# Side-chain requirements of a nanobody interface with a UPF0235 protein

The starting design was a nanobody (VHH) modelled against the strands and adjoining loops of UPF0235 protein BHK69_03685 from Alphaproteobacteria.

Target sequence: MPAWRESPDGLLLSVRLTPRGGRDGLDGVETLADGREVLKVRVRASPSDGEANAALVALLAKLLGLPRSRVTLVAGASARSKTVLLEGDSATLLARLAAFLAAG

Starting nanobody: QVQLVESGGGLVRPGGSLRLSCAASGSVSSILLMGWYRQAPGKQRELVARITSEGRIHYADSVKGRFTISRDNAKNAVYLQMNSLKPEDTAVYYCNAFALIGTITRYWGQGTQVTVSS

Predicted structure:
């Protein structure tokens, strides 16, 4: 199962979030033991009180040029494996995401 | 494959209250996100509030503290309690949902008019 799923109305991301990561950033795509792919993300924020979730949303919005109203954590709020919906043109969003992943 | 039907709009005086309801039918088990948007004449449609199936909520700054969104997952319905209404809240209010049915798809209701006027 890939780390993202495209549609005309948006992009659905499978994310593995690491809080307290020293800096906010994308760490690439990882294949989990069960064969699922996830986008690895780290944030400085602590894991408690939804701080890491808020930082994840803010980071993705910033990197992809989206208002926060178009970035939604739709599943996994209390888990490290999370699902995020990005509203917008999925091809444009993927191109931006791929550019960040290539840069590194 | 998802149909959204809004109700509850109307005419109220400033300071009044209205409760909007939106019921989803069809492939409702796949709904990930529901919410309310509004569009005033001559303006772009804007997000008012949204809620996930896990209960995470976001409000637009202009409605925080006055509007409350809630969701009944068993009925696949979303509600918007609008208190302390102002003339600037006048708009057509649209129910919106994102569902995963093979792919992510956005659905809109037909809208319900809310008019706040003395």
């Amino acid at each position: 199962m890939p780390a993202w799923r495209e549609s005309p109305d948006g992009l659905l991301l499978s994310v593995r979030l690491t809080p307290r990561g020293g800096r906010d950033g994308l760490d690439g795509v990882e294949t989990l033991a069960d064969g699922r792919e996830v986008l690895k993300v780290r944030v400085r924020a602590s894991p408690s009180d939804g701080e890491a979730n808020a930082a994840l949303v803010a980071l993705l919005a910033k990197l992809l040029g989206l208002p926060r109203s178009r970035v939604t954590l739709v599943a996994g709020a209390s888990a490290r494996s999370k699902t995020v919906l990005l509203e917008g043109d999925s091809a444009t969003l993927l191109a931006r995401l791929a550019a960040f992943l290539a840069a590194g | 494959q998802v149909q959204l039907v809004e109700s509850g709009g109307g005419l109220v005086r400033p300071g009044g209250s209205l409760r909007l309801s939106c019921a989803a039918s069809g492939s409702v088990s796949s709904i990930l996100l529901m919410g309310w948007y509004r569009q005033a004449p001559g303006k772009q449609r804007e997000l008012v509030a949204r809620i996930t199936s896990e209960g995470r909520i976001h409000y637009a700054d202009s409605v925080k503290g006055r509007f409350t969104i809630s969701r009944d997952n068993a009925k696949n319905a979303v509600y918007l309690q609008m208190n302390s209404l102002k003339p600037e809240d006048t708009a057509v209010y649209y129910c919106n949902a994102f569902a995963l049915i093979g792919t992510i798809t956005r659905y809109w209701g037909q809208g319900t008019q809310v008019t706040v006027s003395s």

All binding outcomes were computed from predicted structures, not measured. Residues are numbered sequentially along each chain, without an antibody numbering scheme.

In CDR1, L32 and L33 rested against target V74 and T72, respectively. CDR2 followed the target from R68 to A77, with binder R50 and E54 supplying hydrogen bonds. CDR3 ran along target R5 to D9 and reached L12, L85 and E87, the last also hydrogen-bonded to framework Y37. Each variant was made from the best design so far, termed the template.

## 1. R106V

The CDR3 mutation R106V ranked far worse than the starting design. Arginine had formed a salt bridge with target E87 and lain against target D9, which its backbone also hydrogen-bonded. The variant could not be placed reliably, perhaps because valine lacks the reach and charge that suit this acidic patch.

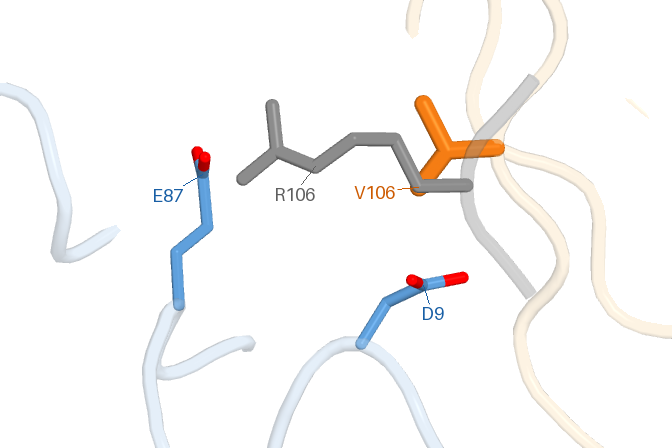
R106V beside target D9 and E87, with the old side chain gray, the new one orange and target residues blue. These views use one predicted model apiece and draw its polar contacts as dashes; the description keeps to bonds found in a majority of the models.

## 2. E54L+I104P+R106A

With E54L+I104P+R106A, the modelled interface deteriorated severely, leaving no dependable arrangement. Binder E54 had hydrogen-bonded to the backbone of target G76 and A77, which leucine's side chain cannot do. Proline may have disturbed the backbone bond from binder I104 to target S7, while alanine removed the charge facing target E87. Their individual costs were not separated.

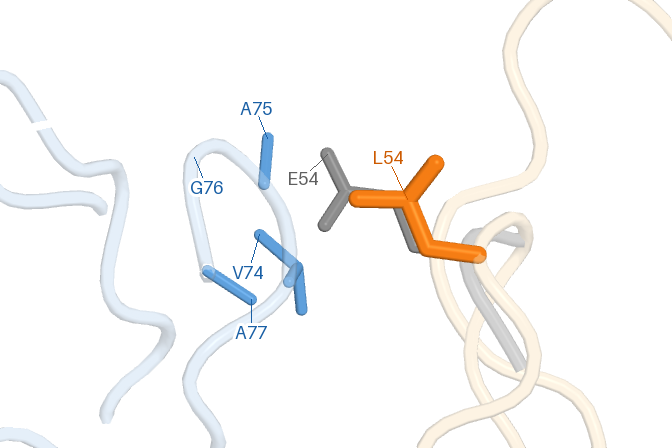
E54L near target V74 to A77, with the variant laid onto the template's pose.

## 3. F98L

F98L, in CDR3, was predicted to destabilize the complex greatly. The phenylalanine had lain across target D9, L85 and E87, whereas the variant's position was uncertain. Because leucine is also hydrophobic, the ring's size or flatness probably mattered.

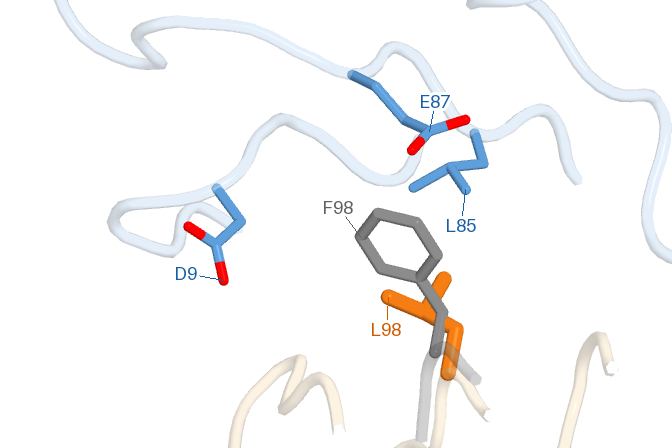
F98L with target D9, L85 and E87.

## 4. T52D+L100I

The predicted effect of T52D+L100I was strongly negative. T52 in CDR2 had contacted target V74, and L100 in CDR3 had met target R5; neither replacement could be located with confidence. A charge beside nonpolar valine may have been costly, although isoleucine's different branching could also have contributed.

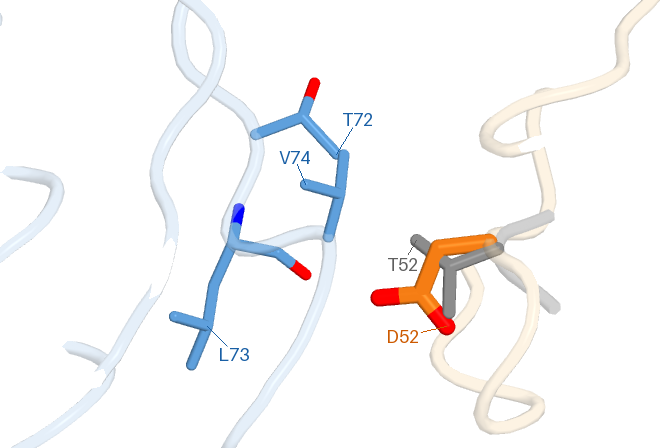
T52D near target T72, L73 and V74, superposed on the template's pose.

## 5. F98N+I104Q

F98N+I104Q ranked much worse and yielded no trustworthy complex. Both mutations put polar amides where hydrophobic CDR3 side chains had covered target leucines, F98 over L85 and I104 over L12. Losing that cover was a plausible cause, consistent with F98L, but the share due to I104Q remained unknown.

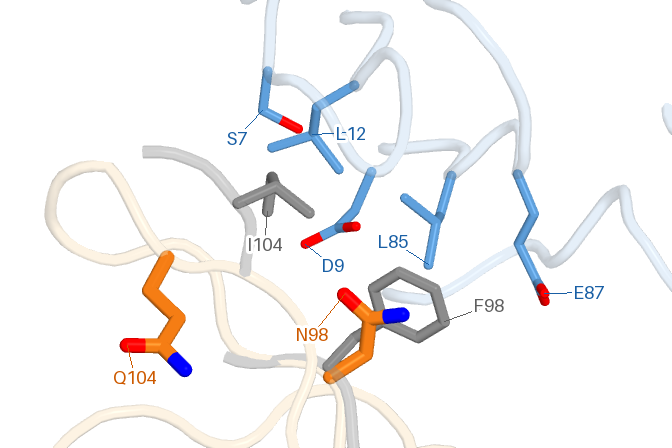
I104Q and F98N overlaid on the template's pose, with target S7, D9, L12, L85 and E87.

## 6. L32Y+T105R

L32Y+T105R left the ranking essentially unchanged. Tyrosine kept the CDR1 contact with target V74 and extended to L12, while arginine turned a marginal CDR3 contact with target D9 into a salt bridge. The added contacts brought no evident benefit, and neither mutation was retained.

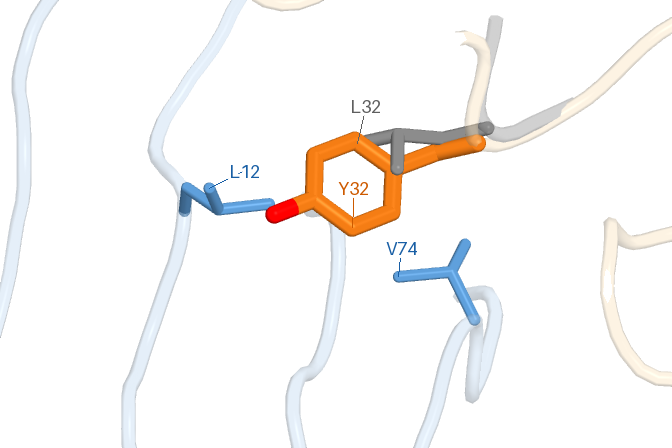
L32Y with target L12 and V74.

## 7. R56H+H58S+R106N

The modelled interface deteriorated sharply with R56H+H58S+R106N, and the nanobody's placement became doubtful. In CDR2, R56 had leaned on target L73 and H58 had only grazed S69. Losing the salt bridge from binder R106 to target E87 may have sufficed, given R106V, though the CDR2 mutations could have added to the damage.

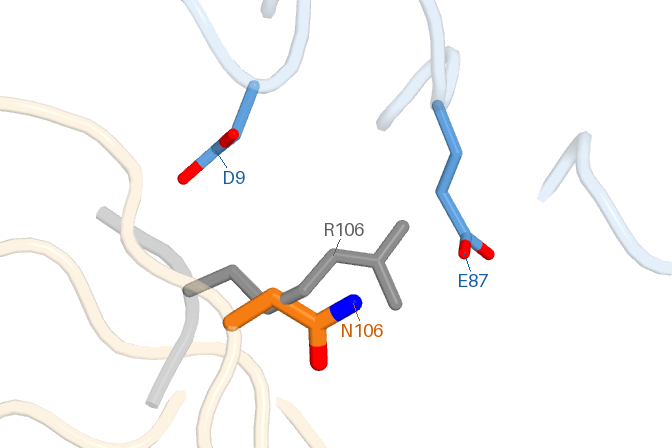
R106N beside target D9 and E87.

## 8. R50M+L100I+R106W

R50M+L100I+R106W was predicted to be strongly destabilizing. Binder R50 had hydrogen-bonded to target T72 and the backbone of R68, S69 and V71, a network methionine cannot reproduce. The other mutations reshaped the side chain facing target R5 and removed the charge facing E87. No reliable geometry emerged, and no mutation could be singled out.

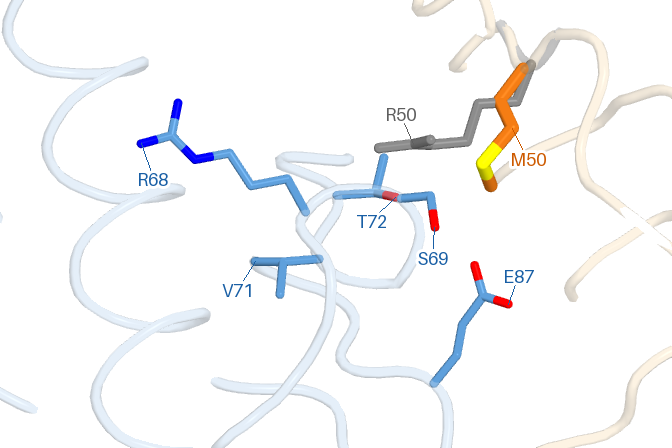
R50M on the template's pose, with target R68, S69, V71, T72 and E87.

## 9. S53V

For S53V, the predicted effect was about neutral. Serine and valine alike only brushed target V74, suggesting that this CDR2 position was peripheral. Binder R56 gained a contact with target A77, but the starting design remained the template.

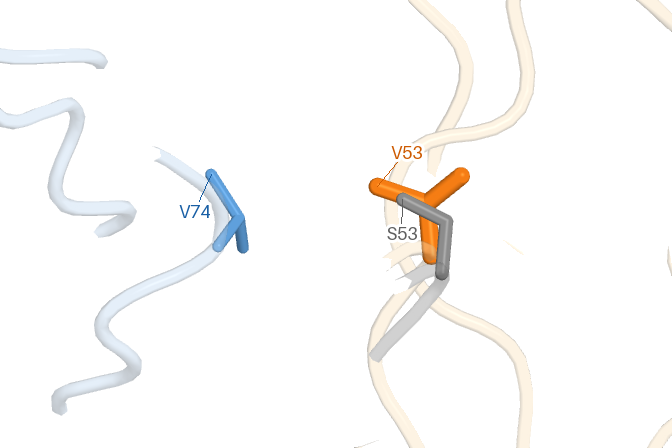
S53V next to target V74.

## 10. R50P

R50P ranked worse than the template, with no well-defined placement. Proline's side chain cannot donate the hydrogen bonds that arginine had made to target T72 and the backbone around S69. It may also have strained the beginning of CDR2.

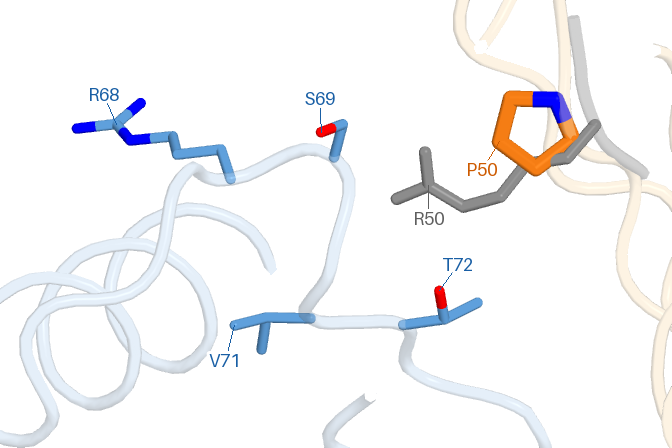
R50P superposed on the template's pose, near target R68, S69, V71 and T72.

## 11. H58Y+T103H+I104V

With H58Y+T103H+I104V, the modelled interface improved. In CDR3, V104 preserved the backbone hydrogen bond to target S7 and the contact with L12, and also nestled against S7. H103 exchanged threonine's hydrogen bond to the target E6 backbone for contact with P8, while binder Y58 had no persistent partner. A closer CDR3 fit may explain the gain, although no mutation was isolated. All three entered the template.

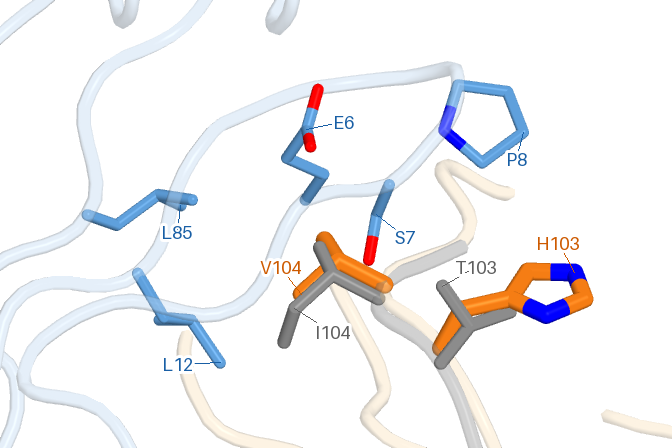
I104V and T103H with target E6, S7, P8, L12 and L85.

## 12. L32H+Y58V

Against the new template, L32H+Y58V ranked far worse and could not be positioned confidently. Binder L32 had contacted target V74, where the more polar histidine may have fitted poorly. Y58 had lacked a steady target contact, but an indirect cost of replacing it could not be excluded.

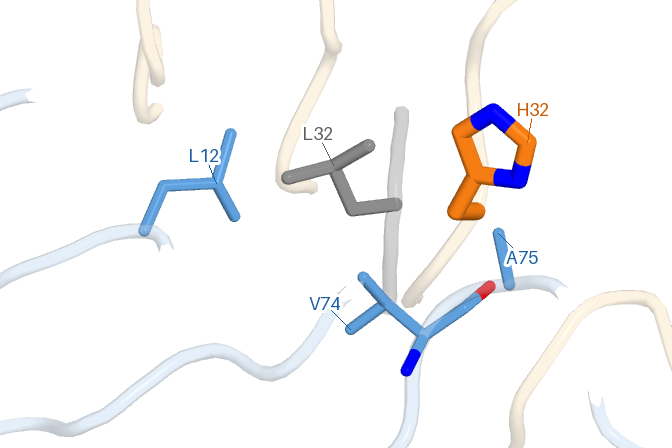
L32H near target L12, V74 and A75.

## 13. L100W

L100W had a negative predicted effect, leaving the template unchanged. Tryptophan met target R5 and L12, as leucine had. Elsewhere, binder V104 gained contact with target L85, but framework L47 lost target S69 and binder H103 lost target P8. Accommodating the larger ring may therefore have shifted the nanobody unfavorably in this background.

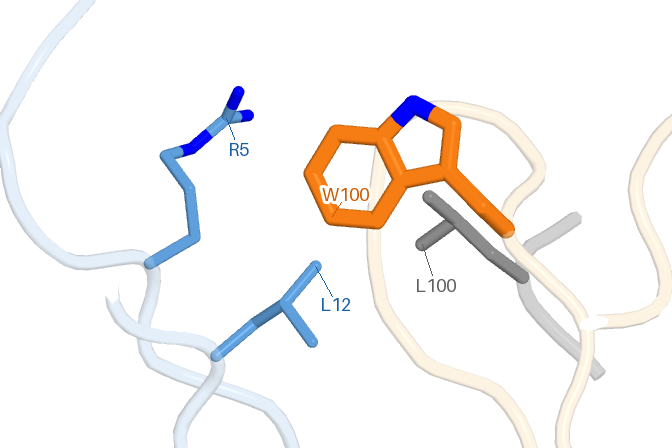
L100W with target R5 and L12.

## 14. R50K

R50K was predicted to stabilize the complex and was carried forward. In the template, R50 had hydrogen-bonded to target T72 and the S69 backbone, and by now formed a salt bridge with E87. Lysine kept these interactions while its packing moved from S69 to T72. Unlike methionine or proline, it retained both charge and hydrogen-bond donation, and its smaller tip may have fitted better than arginine's.

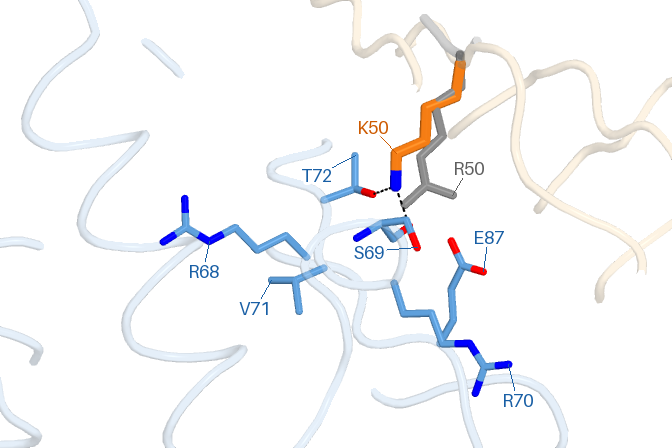
R50K beside target R68 to T72 and E87.

## 15. H103Y+V104R

H103Y+V104R caused a large deterioration of the modelled interface, leaving the binding geometry unresolved. Binder H103 had rested on target P8, and V104 against S7 and L12. A long, charged arginine probably suited that compact, partly hydrophobic site poorly, though the bulkier tyrosine may also have interfered.

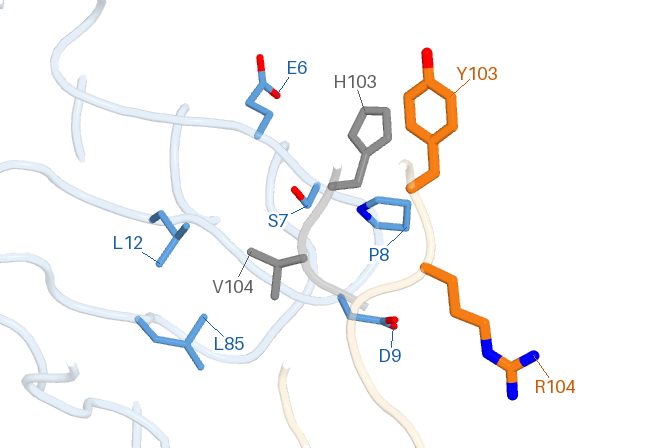
V104R and H103Y laid onto the template's pose, with target E6 to D9, L12 and L85.

## 16. L32I+L100W

L32I+L100W ranked better and became the template. I32 only skimmed target L12, V74 and L85, replacing leucine's firmer contact with V74, and W100 met L12 but no longer R5. Binder H103 gained contacts with target R5 and S7, while V104 gained D9 and lost L12.

Because L100W alone had ranked worse, its effect seemed to depend on context. Isoleucine may have made room for the ring, but the template now also carried K50, and L32I was never tested alone.

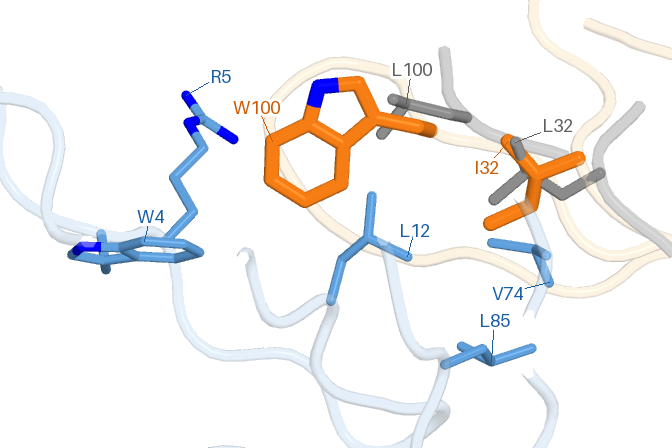
L100W and L32I with target W4, R5, L12, V74 and L85.

## The final design and the target's preferences

The best design overall carried L32I+R50K+H58Y+L100W+T103H+I104V. It ranked far better than the start, and its interface was predicted with confidence.

Final nanobody: QVQLVESGGGLVRPGGSLRLSCAASGSVSSIILMGWYRQAPGKQRELVAKITSEGRIYYADSVKGRFTISRDNAKNAVYLQMNSLKPEDTAVYYCNAFAWIGHVTRYWGQGTQVTVSS

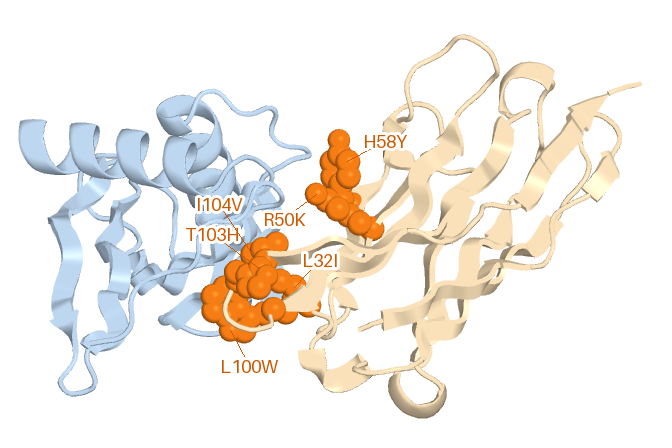
The final complex, with the target pale blue, the binder pale orange and side chains that differ from the start as orange spheres.

In CDR2, the predictions favored a positively charged hydrogen-bond donor at binder position 50, preferably lysine, to engage target S69, T72 and E87. Binder L33, T52 and R56 covered the target strand from T72 to V74, E54 bonded to the backbone of G76 and A77, and Y58 ultimately contacted S69, although none of these was tested singly.

In CDR3, they favored aromatic F98 over target L85 and E87, and a compact hydrophobic residue at 104, backbone-bonded to target S7 and accompanied by H103. Arginine was preferred at 106, though in the final model it engaged target D9 without the earlier salt bridge to E87. Tryptophan at 100, against target L12, was favored only alongside I32 and K50.

The predictions argued directly against leucine at binder position 98, valine at 106 and proline at 50. Less certainly, since the evidence came from combined mutations, they disfavored proline or polar and charged residues at 104, aspartate at 52 and histidine at 32.